Recognition of an AbiEi antitoxin domain protein by a minibinder

The target was an AbiEi antitoxin C-terminal domain-containing protein from Bacillota, possibly a single domain of it, with this sequence: MDSGYMKQIRERILAAEDETTFATSDFADIADSATVRQSLNRLVQAGILQRILRGIFVKPKFCSTLNEFVEVNPDAVAKTLARTYHWTITPYGNAALYLSGLSNQKPSIWSYMSNGPYRTYEWNSIRIEFRHRTNKKFIGLSYPTL

The starting binder had 73 residues: GPPPPEVTEAEIRNPNSPYAPHPDDLEDGEDGPNGKTTYYKPPDDDEPKTPQELADFLASRIYLLLKELGLIQ

Predicted starting complex, target first:
Amino acid sequence: MDSGYMKQIRERILAAEDETTFATSDFADIADSATVRQSLNRLVQAGILQRILRGIFVKPKFCSTLNEFVEVNPDAVAKTLARTYHWTITPYGNAALYLSGLSNQKPSIWSYMSNGPYRTYEWNSIRIEFRHRTNKKFIGLSYPTL
Amino acid sequence: GPPPPEVTEAEIRNPNSPYAPHPDDLEDGEDGPNGKTTYYKPPDDDEPKTPQELADFLASRIYLLLKELGLIQ
């Protein structure tokens, strides 16, 4: 079935680059959350999306040379979570060093300072950790001193 | 530092719990294969307390500076 809402959701996903991470809320302009979730679930069943975490999906990229799907980018997942919940985040520790180019070692734990609640999300031996900070200067949004 | 205590399932489902996630933070549906979400109680303290925590915090500051200068993504 290809309702007007399903068609619009599918078309946006097919137009996106491979490896794009989506949240249910990325389609709130098209339909209500229940309709979007049902549509995204059908696209997972059709193989157009892979579900990573609840409400988080990726448009997969298959690497024919390795005969496997390309690994999901944890930073993209973290940014999608932050966008969904309206959190302000800044990478922390080894994730910050890697994303700054000061380390060439991909972390297995991707930590972020966040003004949101303290949360962890895990899949396939990858962990994202949002570390709550009450004082905004520790997140560093307006005060890049020291 | 160690993570704060986890929010229990009973606390998550009790709308009067001071530790429950905000209803807008909850997502209906299933995690993907091998996916898991863990909720923690708010920590008592924001400040870095060990040299490692200070180093981790300073890495965040360096990241922000480089990004503001346009030297990274």

The target's site included a strand around T120, a basic patch at R37 and R54, and a largely nonpolar surface around P91, L97 and F138. The binder met these with its strand, its acidic second helix and adjoining loop, and its third helix, respectively. All structures and binding outcomes here were predicted by computation, and none was measured.

Each trial altered the current lead, initially the starting binder, and only swaps that improved on it were carried forward.

Trial 1 swapped P to I at position 3, D to Y at 31, E to Y at 47 and R to E at 61. Predicted affinity was retained. Position 3 stayed off the interface. Binder Y31 traded a hydrogen bond to target R54 for packing, Y47 left target F138, and E61 lost the bond to target Y143, all without evident net cost.

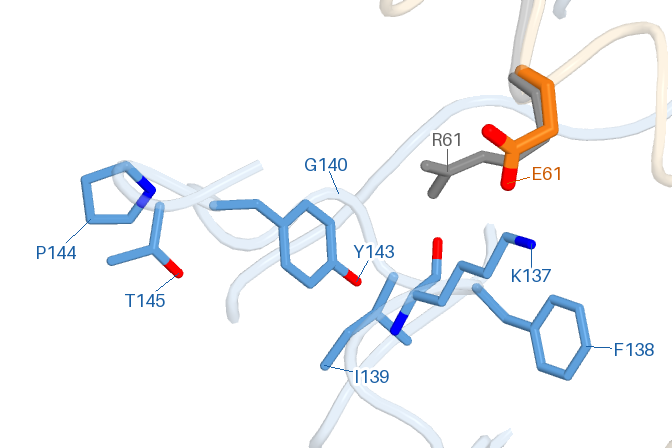
R to E at position 61 near target K137, F138 and Y143, with the old side chain gray, the new orange and the target blue. Throughout, dashed lines are the polar contacts of just the one model drawn; only those that persist from model to model count as bonds in the text.

Trial 2 swapped E to P at position 30, Y to Q at 40, E to D at 53 and A to Y at 55. As a result, predicted affinity fell. Binder Q40 kept contact with target Y118 but not T120, and binder G32 lost its backbone bond to target I52. Binder Y55 gained packing against target L97, while positions 30 and 53 stayed peripheral. No single swap could be blamed.

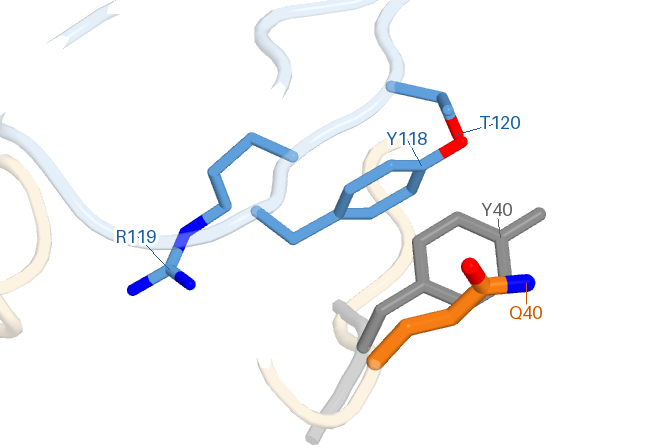
Y to Q at position 40, beside target Y118 and T120.

Trial 3 swapped D to A at position 31, Y to L at 39, E to L at 53 and L to A at 64. Here the swaps lowered modelled binding sharply. The binder could not be placed reliably, leaving its new contacts unknown. Binder Y39 had rested on target R119, and L64 on target T90 and G140, so shrinking both may have weakened two parts of the interface.

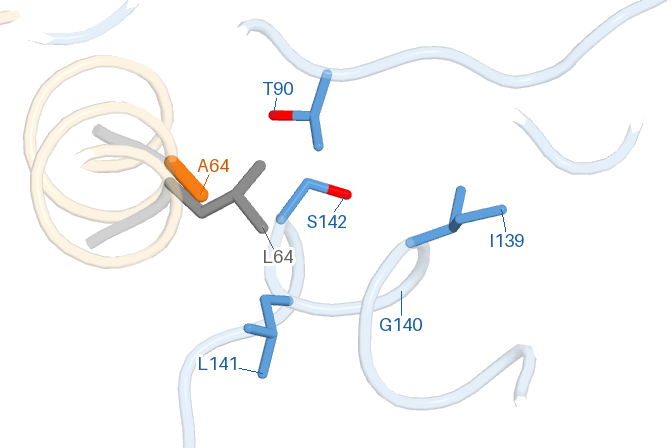
L to A at position 64, with target T90 and G140.

Trial 4 swapped K to E at position 36, and predicted affinity was maintained. This strand residue lost its backbone bond to target E122, and the preceding binder loop lost hydrogen bonds to target I52, R54 and N124. The contacts did not explain the tolerance.

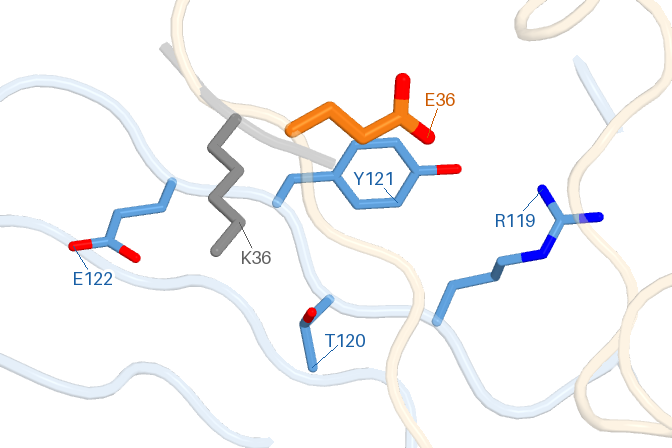
K to E at position 36, near target Y121 and E122.

Trial 5 swapped Y to P at position 40, with the result that predicted affinity was neither gained nor lost. Where tyrosine had covered target Y118 and T120, proline only grazed Y118. The binder shifted and shed the same three loop bonds, perhaps offset by its P48 settling against target F138.

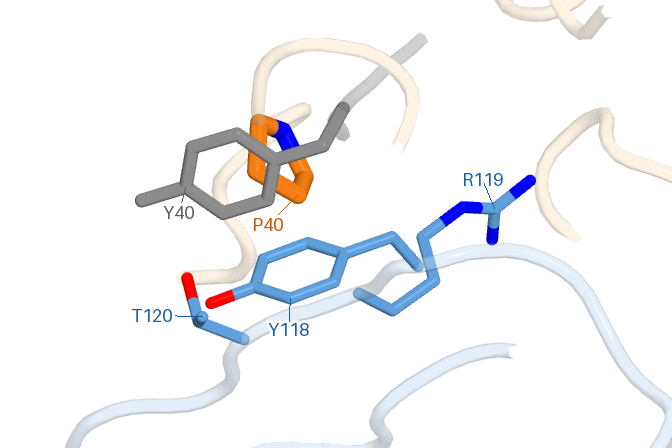
Y to P at position 40, beside target Y118 and T120.

Trial 6 swapped K to L at position 36, which kept computed binding steady. The bond to target E122 gave way to no lasting contact, and the binder shifted, again losing the three loop bonds.

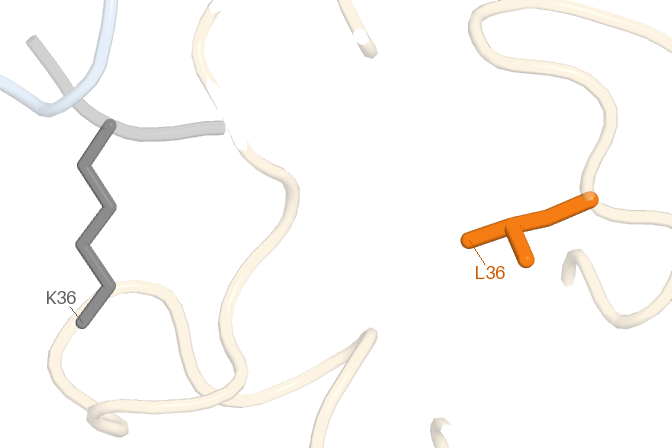
K to L at position 36, with the old binder overlaid on the new pose and no target residue near enough to draw.

Trial 7 swapped P to G at position 33, and expected affinity matched the current lead's. This loop residue touched the target lightly in both forms. Binder bonds to target I52, E122 and N124 vanished, while binder D24 gained one to target R54, a rearrangement that glycine's flexibility may have allowed.

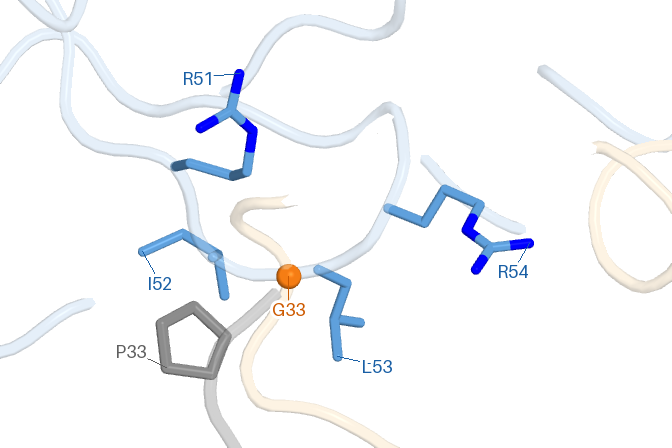
P to G at position 33 near target R51 through R54, with the old binder overlaid on the new pose.

Trial 8 swapped K to F at position 36, resulting in no clear change in predicted affinity. Packing against target Y121 replaced the bond to E122, and the three loop bonds disappeared again. With basic, acidic, aliphatic and aromatic residues faring alike, this side chain seemed to matter little.

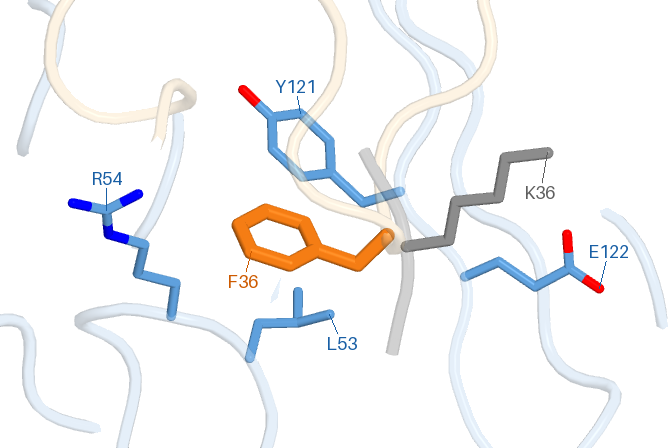
K to F at position 36, near target Y121 and E122.

Trial 9 swapped E to L at position 27, D to E at 28, T to N at 37 and E to P at 53. Here modelled binding dropped. The binder docked differently: position 27 moved from target R37 to G55 and T84, and position 37 left target Y121. Binder E28 gained a salt bridge with target R119. Proline may have strained the third helix, but its effect was not isolated.

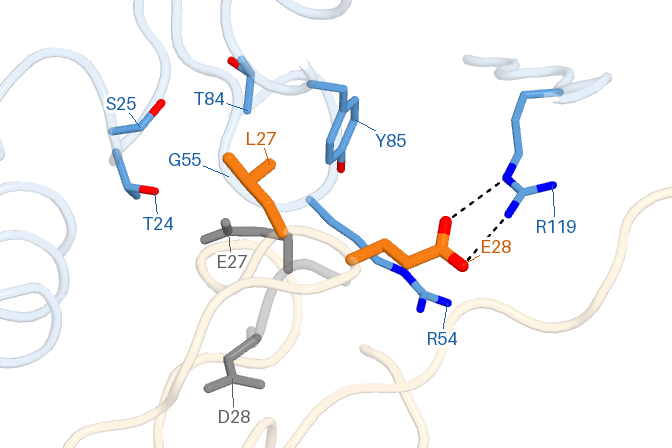
E to L at position 27 and D to E at 28, near target G55, T84, Y85 and R119.

Trial 10 swapped Y to F at position 40, and predicted affinity was preserved. The ring still lay on target Y118 and T120, adding contact with R119, and the backbone bonded to target Y118. The hydroxyl appeared dispensable.

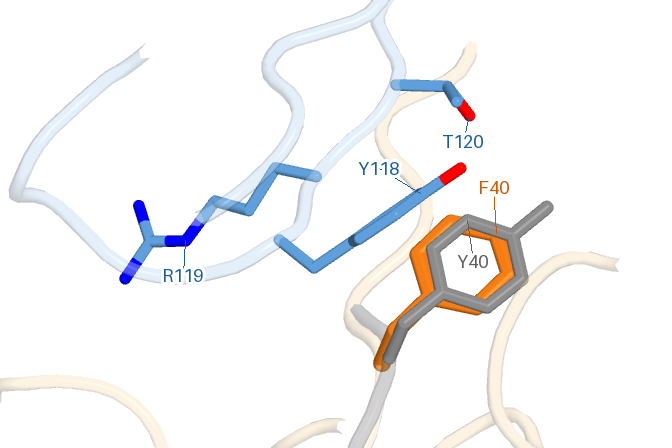
Y to F at position 40, with target Y118, R119 and T120.

Trial 11 swapped Y to H at position 39, and computed affinity neither rose nor fell. Histidine kept the packing against target R119 and added a hydrogen bond to it, while binder E30 formed a salt bridge with target R51. Such polar pairs may only repay the cost of displacing water.

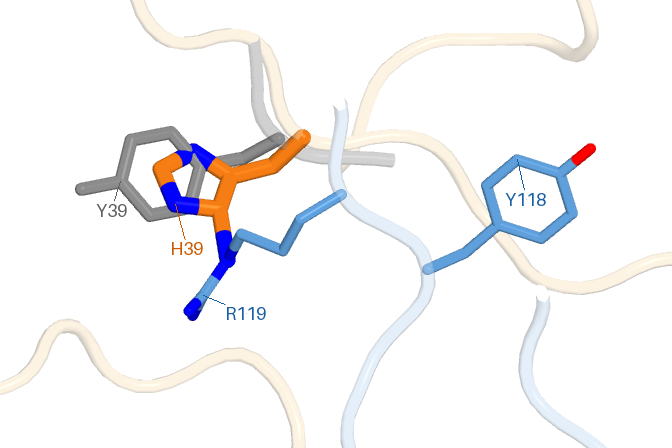
Y to H at position 39, beside target Y118 and R119.

Trial 12 swapped P to N at position 42. Here the swap raised predicted binding. Just beyond the binder's strand, proline had made no lasting contact. Asparagine, which unlike proline can donate hydrogen bonds, bonded to the backbone of target Y118 and rested against H132, plausibly securing the end of the strand pairing. Binder D28 also gained contacts with target T24 and R54, although binder D46 released target R133 and T134. This design became the current lead.

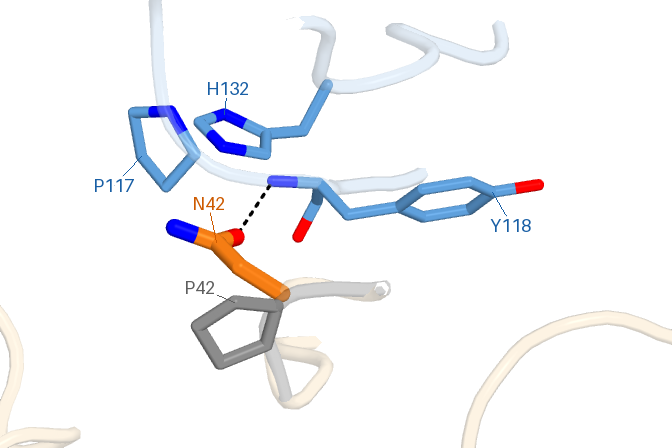
P to N at position 42, near target Y118 and H132.

Trial 13 swapped F to Y at position 57, and predicted affinity stayed level with the new lead's. This third-helix ring remained against target M113 and F138, exchanging contacts with target Y92 and R133 for P144 and a bond to the K137 backbone. The shared aromatic packing probably mattered more than the hydroxyl.

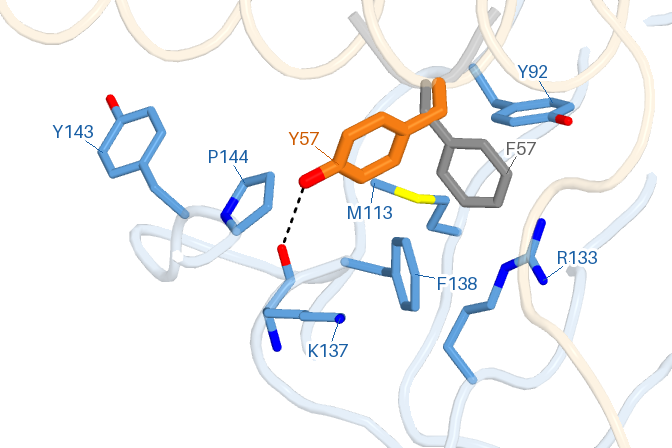
F to Y at position 57, near target M113, K137 and F138.

Trial 14 swapped D to Y at position 56, with no resulting gain or loss in modelled affinity. Both residues lay against target Y92 and G93, although the backbone bond to G93 disappeared. The charge seemed unnecessary at this helical position.

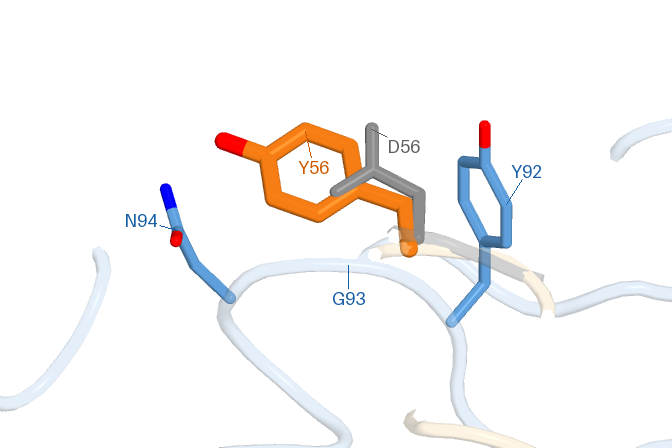
D to Y at position 56, beside target Y92 and G93.

Trial 15 swapped E to D at position 68, which held predicted binding steady. Glutamate, late in the third helix, had only brushed target T145, so the shorter acid had little to lose.

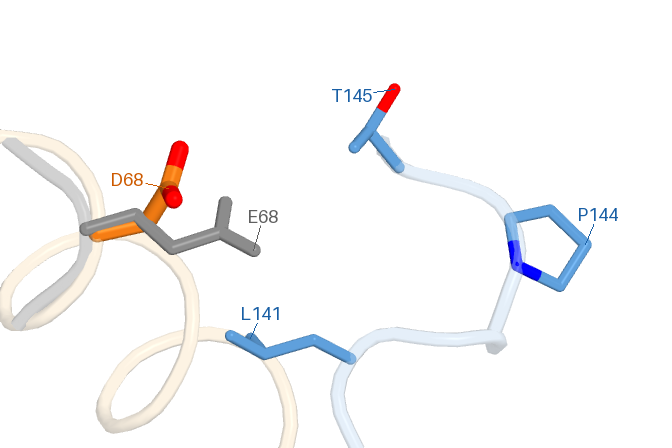
E to D at position 68, near target P144 and T145.

Trial 16 swapped E to G at position 30, and expected affinity was retained. Both loop residues merely skimmed target R51, L53 and R54. New contacts elsewhere, with target R54 and Y143, brought no clear benefit.

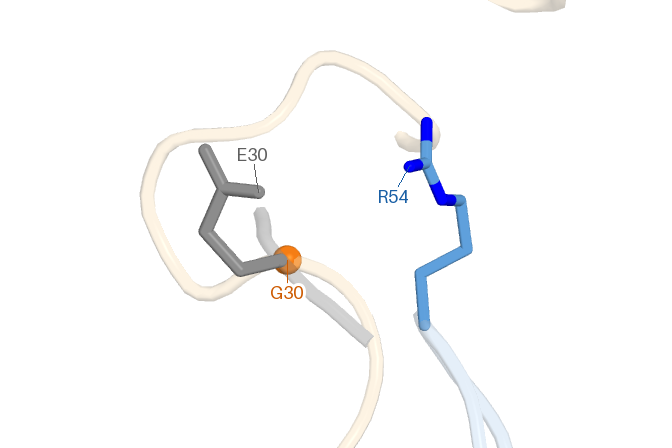
E to G at position 30, beside target R54.

Trial 17 swapped A to S at position 59, L to P at 65, L to A at 66 and E to W at 68. As a result, much predicted affinity was lost. All four lay in the third helix. Binder S59 exchanged packing on target G93 and L97 for a hydrogen bond to G93, and binder A66 no longer reached target S100. Binder P65 and W68 both met target Y143. Lost nonpolar contact and a helix-disrupting proline were plausible but inseparable causes.

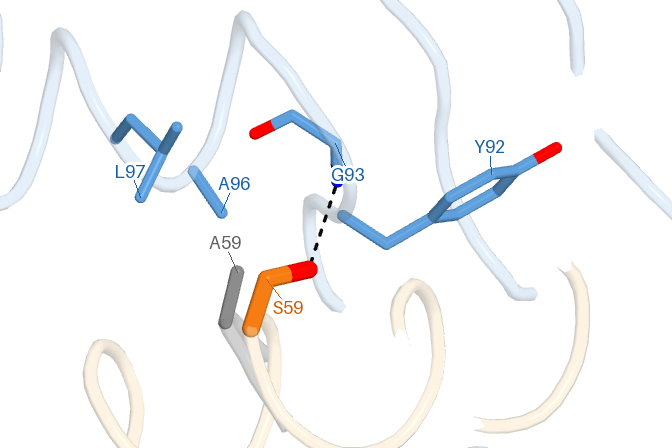
A to S at position 59, near target G93 and L97.

Trial 18 swapped G to P at position 32. Here modelled binding rose. Glycine's backbone bond to target I52 gave way to packing across target R51, I52 and L53, and binder D31 settled against target R54. The ring probably supplied nonpolar surface while stiffening the loop. The swap joined N42 in the current lead.

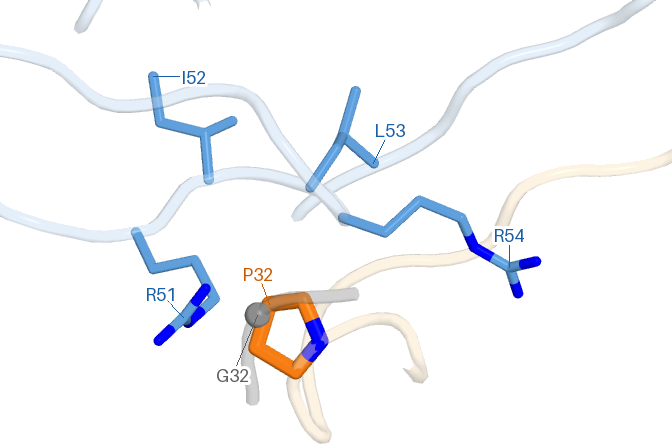
G to P at position 32, with target R51 through R54.

Trial 19 swapped H to Y at position 22, L to F at 26, E to K at 27 and E to P at 30. Predicted affinity improved over the current lead's. Loop position 22, previously unengaged, now nestled against target Y85, W87 and R119 and hydrogen-bonded to W87. Binder K27 lost a salt bridge with target R37 but kept its backbone bond, binder F26 made no lasting contact, and P30 stayed marginal. Tyrosine offered the likeliest explanation, though it was never tested alone. All four swaps were kept.

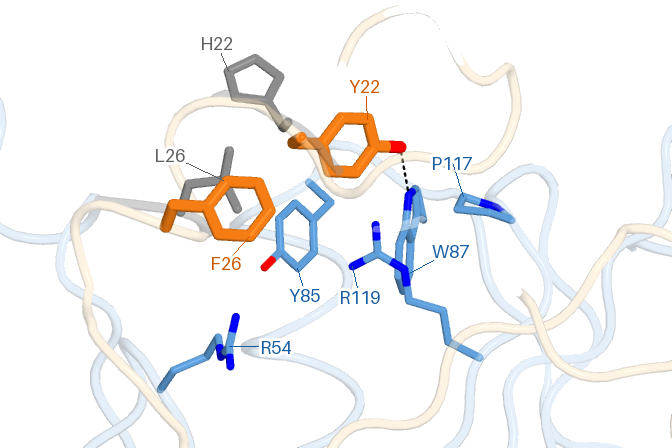
H to Y at position 22 and L to F at 26, near target Y85, W87 and R119.

The best design combined the swaps of trials 12, 18 and 19 and was predicted to bind far better than the start, with a confidently modelled interface: GPPPPEVTEAEIRNPNSPYAPYPDDFKDGPDPPNGKTTYYKNPDDDEPKTPQELADFLASRIYLLLKELGLIQ

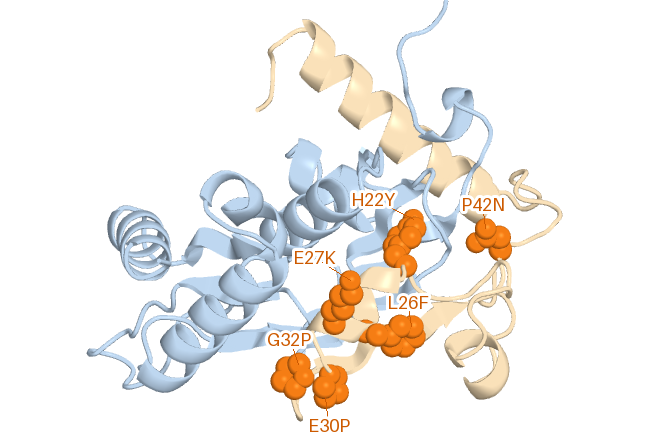
The final complex, with the target pale blue, the binder pale orange and side chains that differ from the start as orange spheres.

The predictions favored a binder strand paired with target Y118 through E122, followed by asparagine at position 42 to bond to the target backbone. They also favored proline at 32 against target R51 through L53 and, less certainly, tyrosine at 22 beside target Y85 and W87. The third helix carried an aromatic ring at 57, a small side chain at 59 and bulky nonpolar ones at 63 and 64, while binder positions 36 and 40 tolerated varied side chains. The predictions disfavored combinations that trimmed that helix's leucines or put proline into it, and they did not reliably reward an extra hydrogen bond or salt bridge.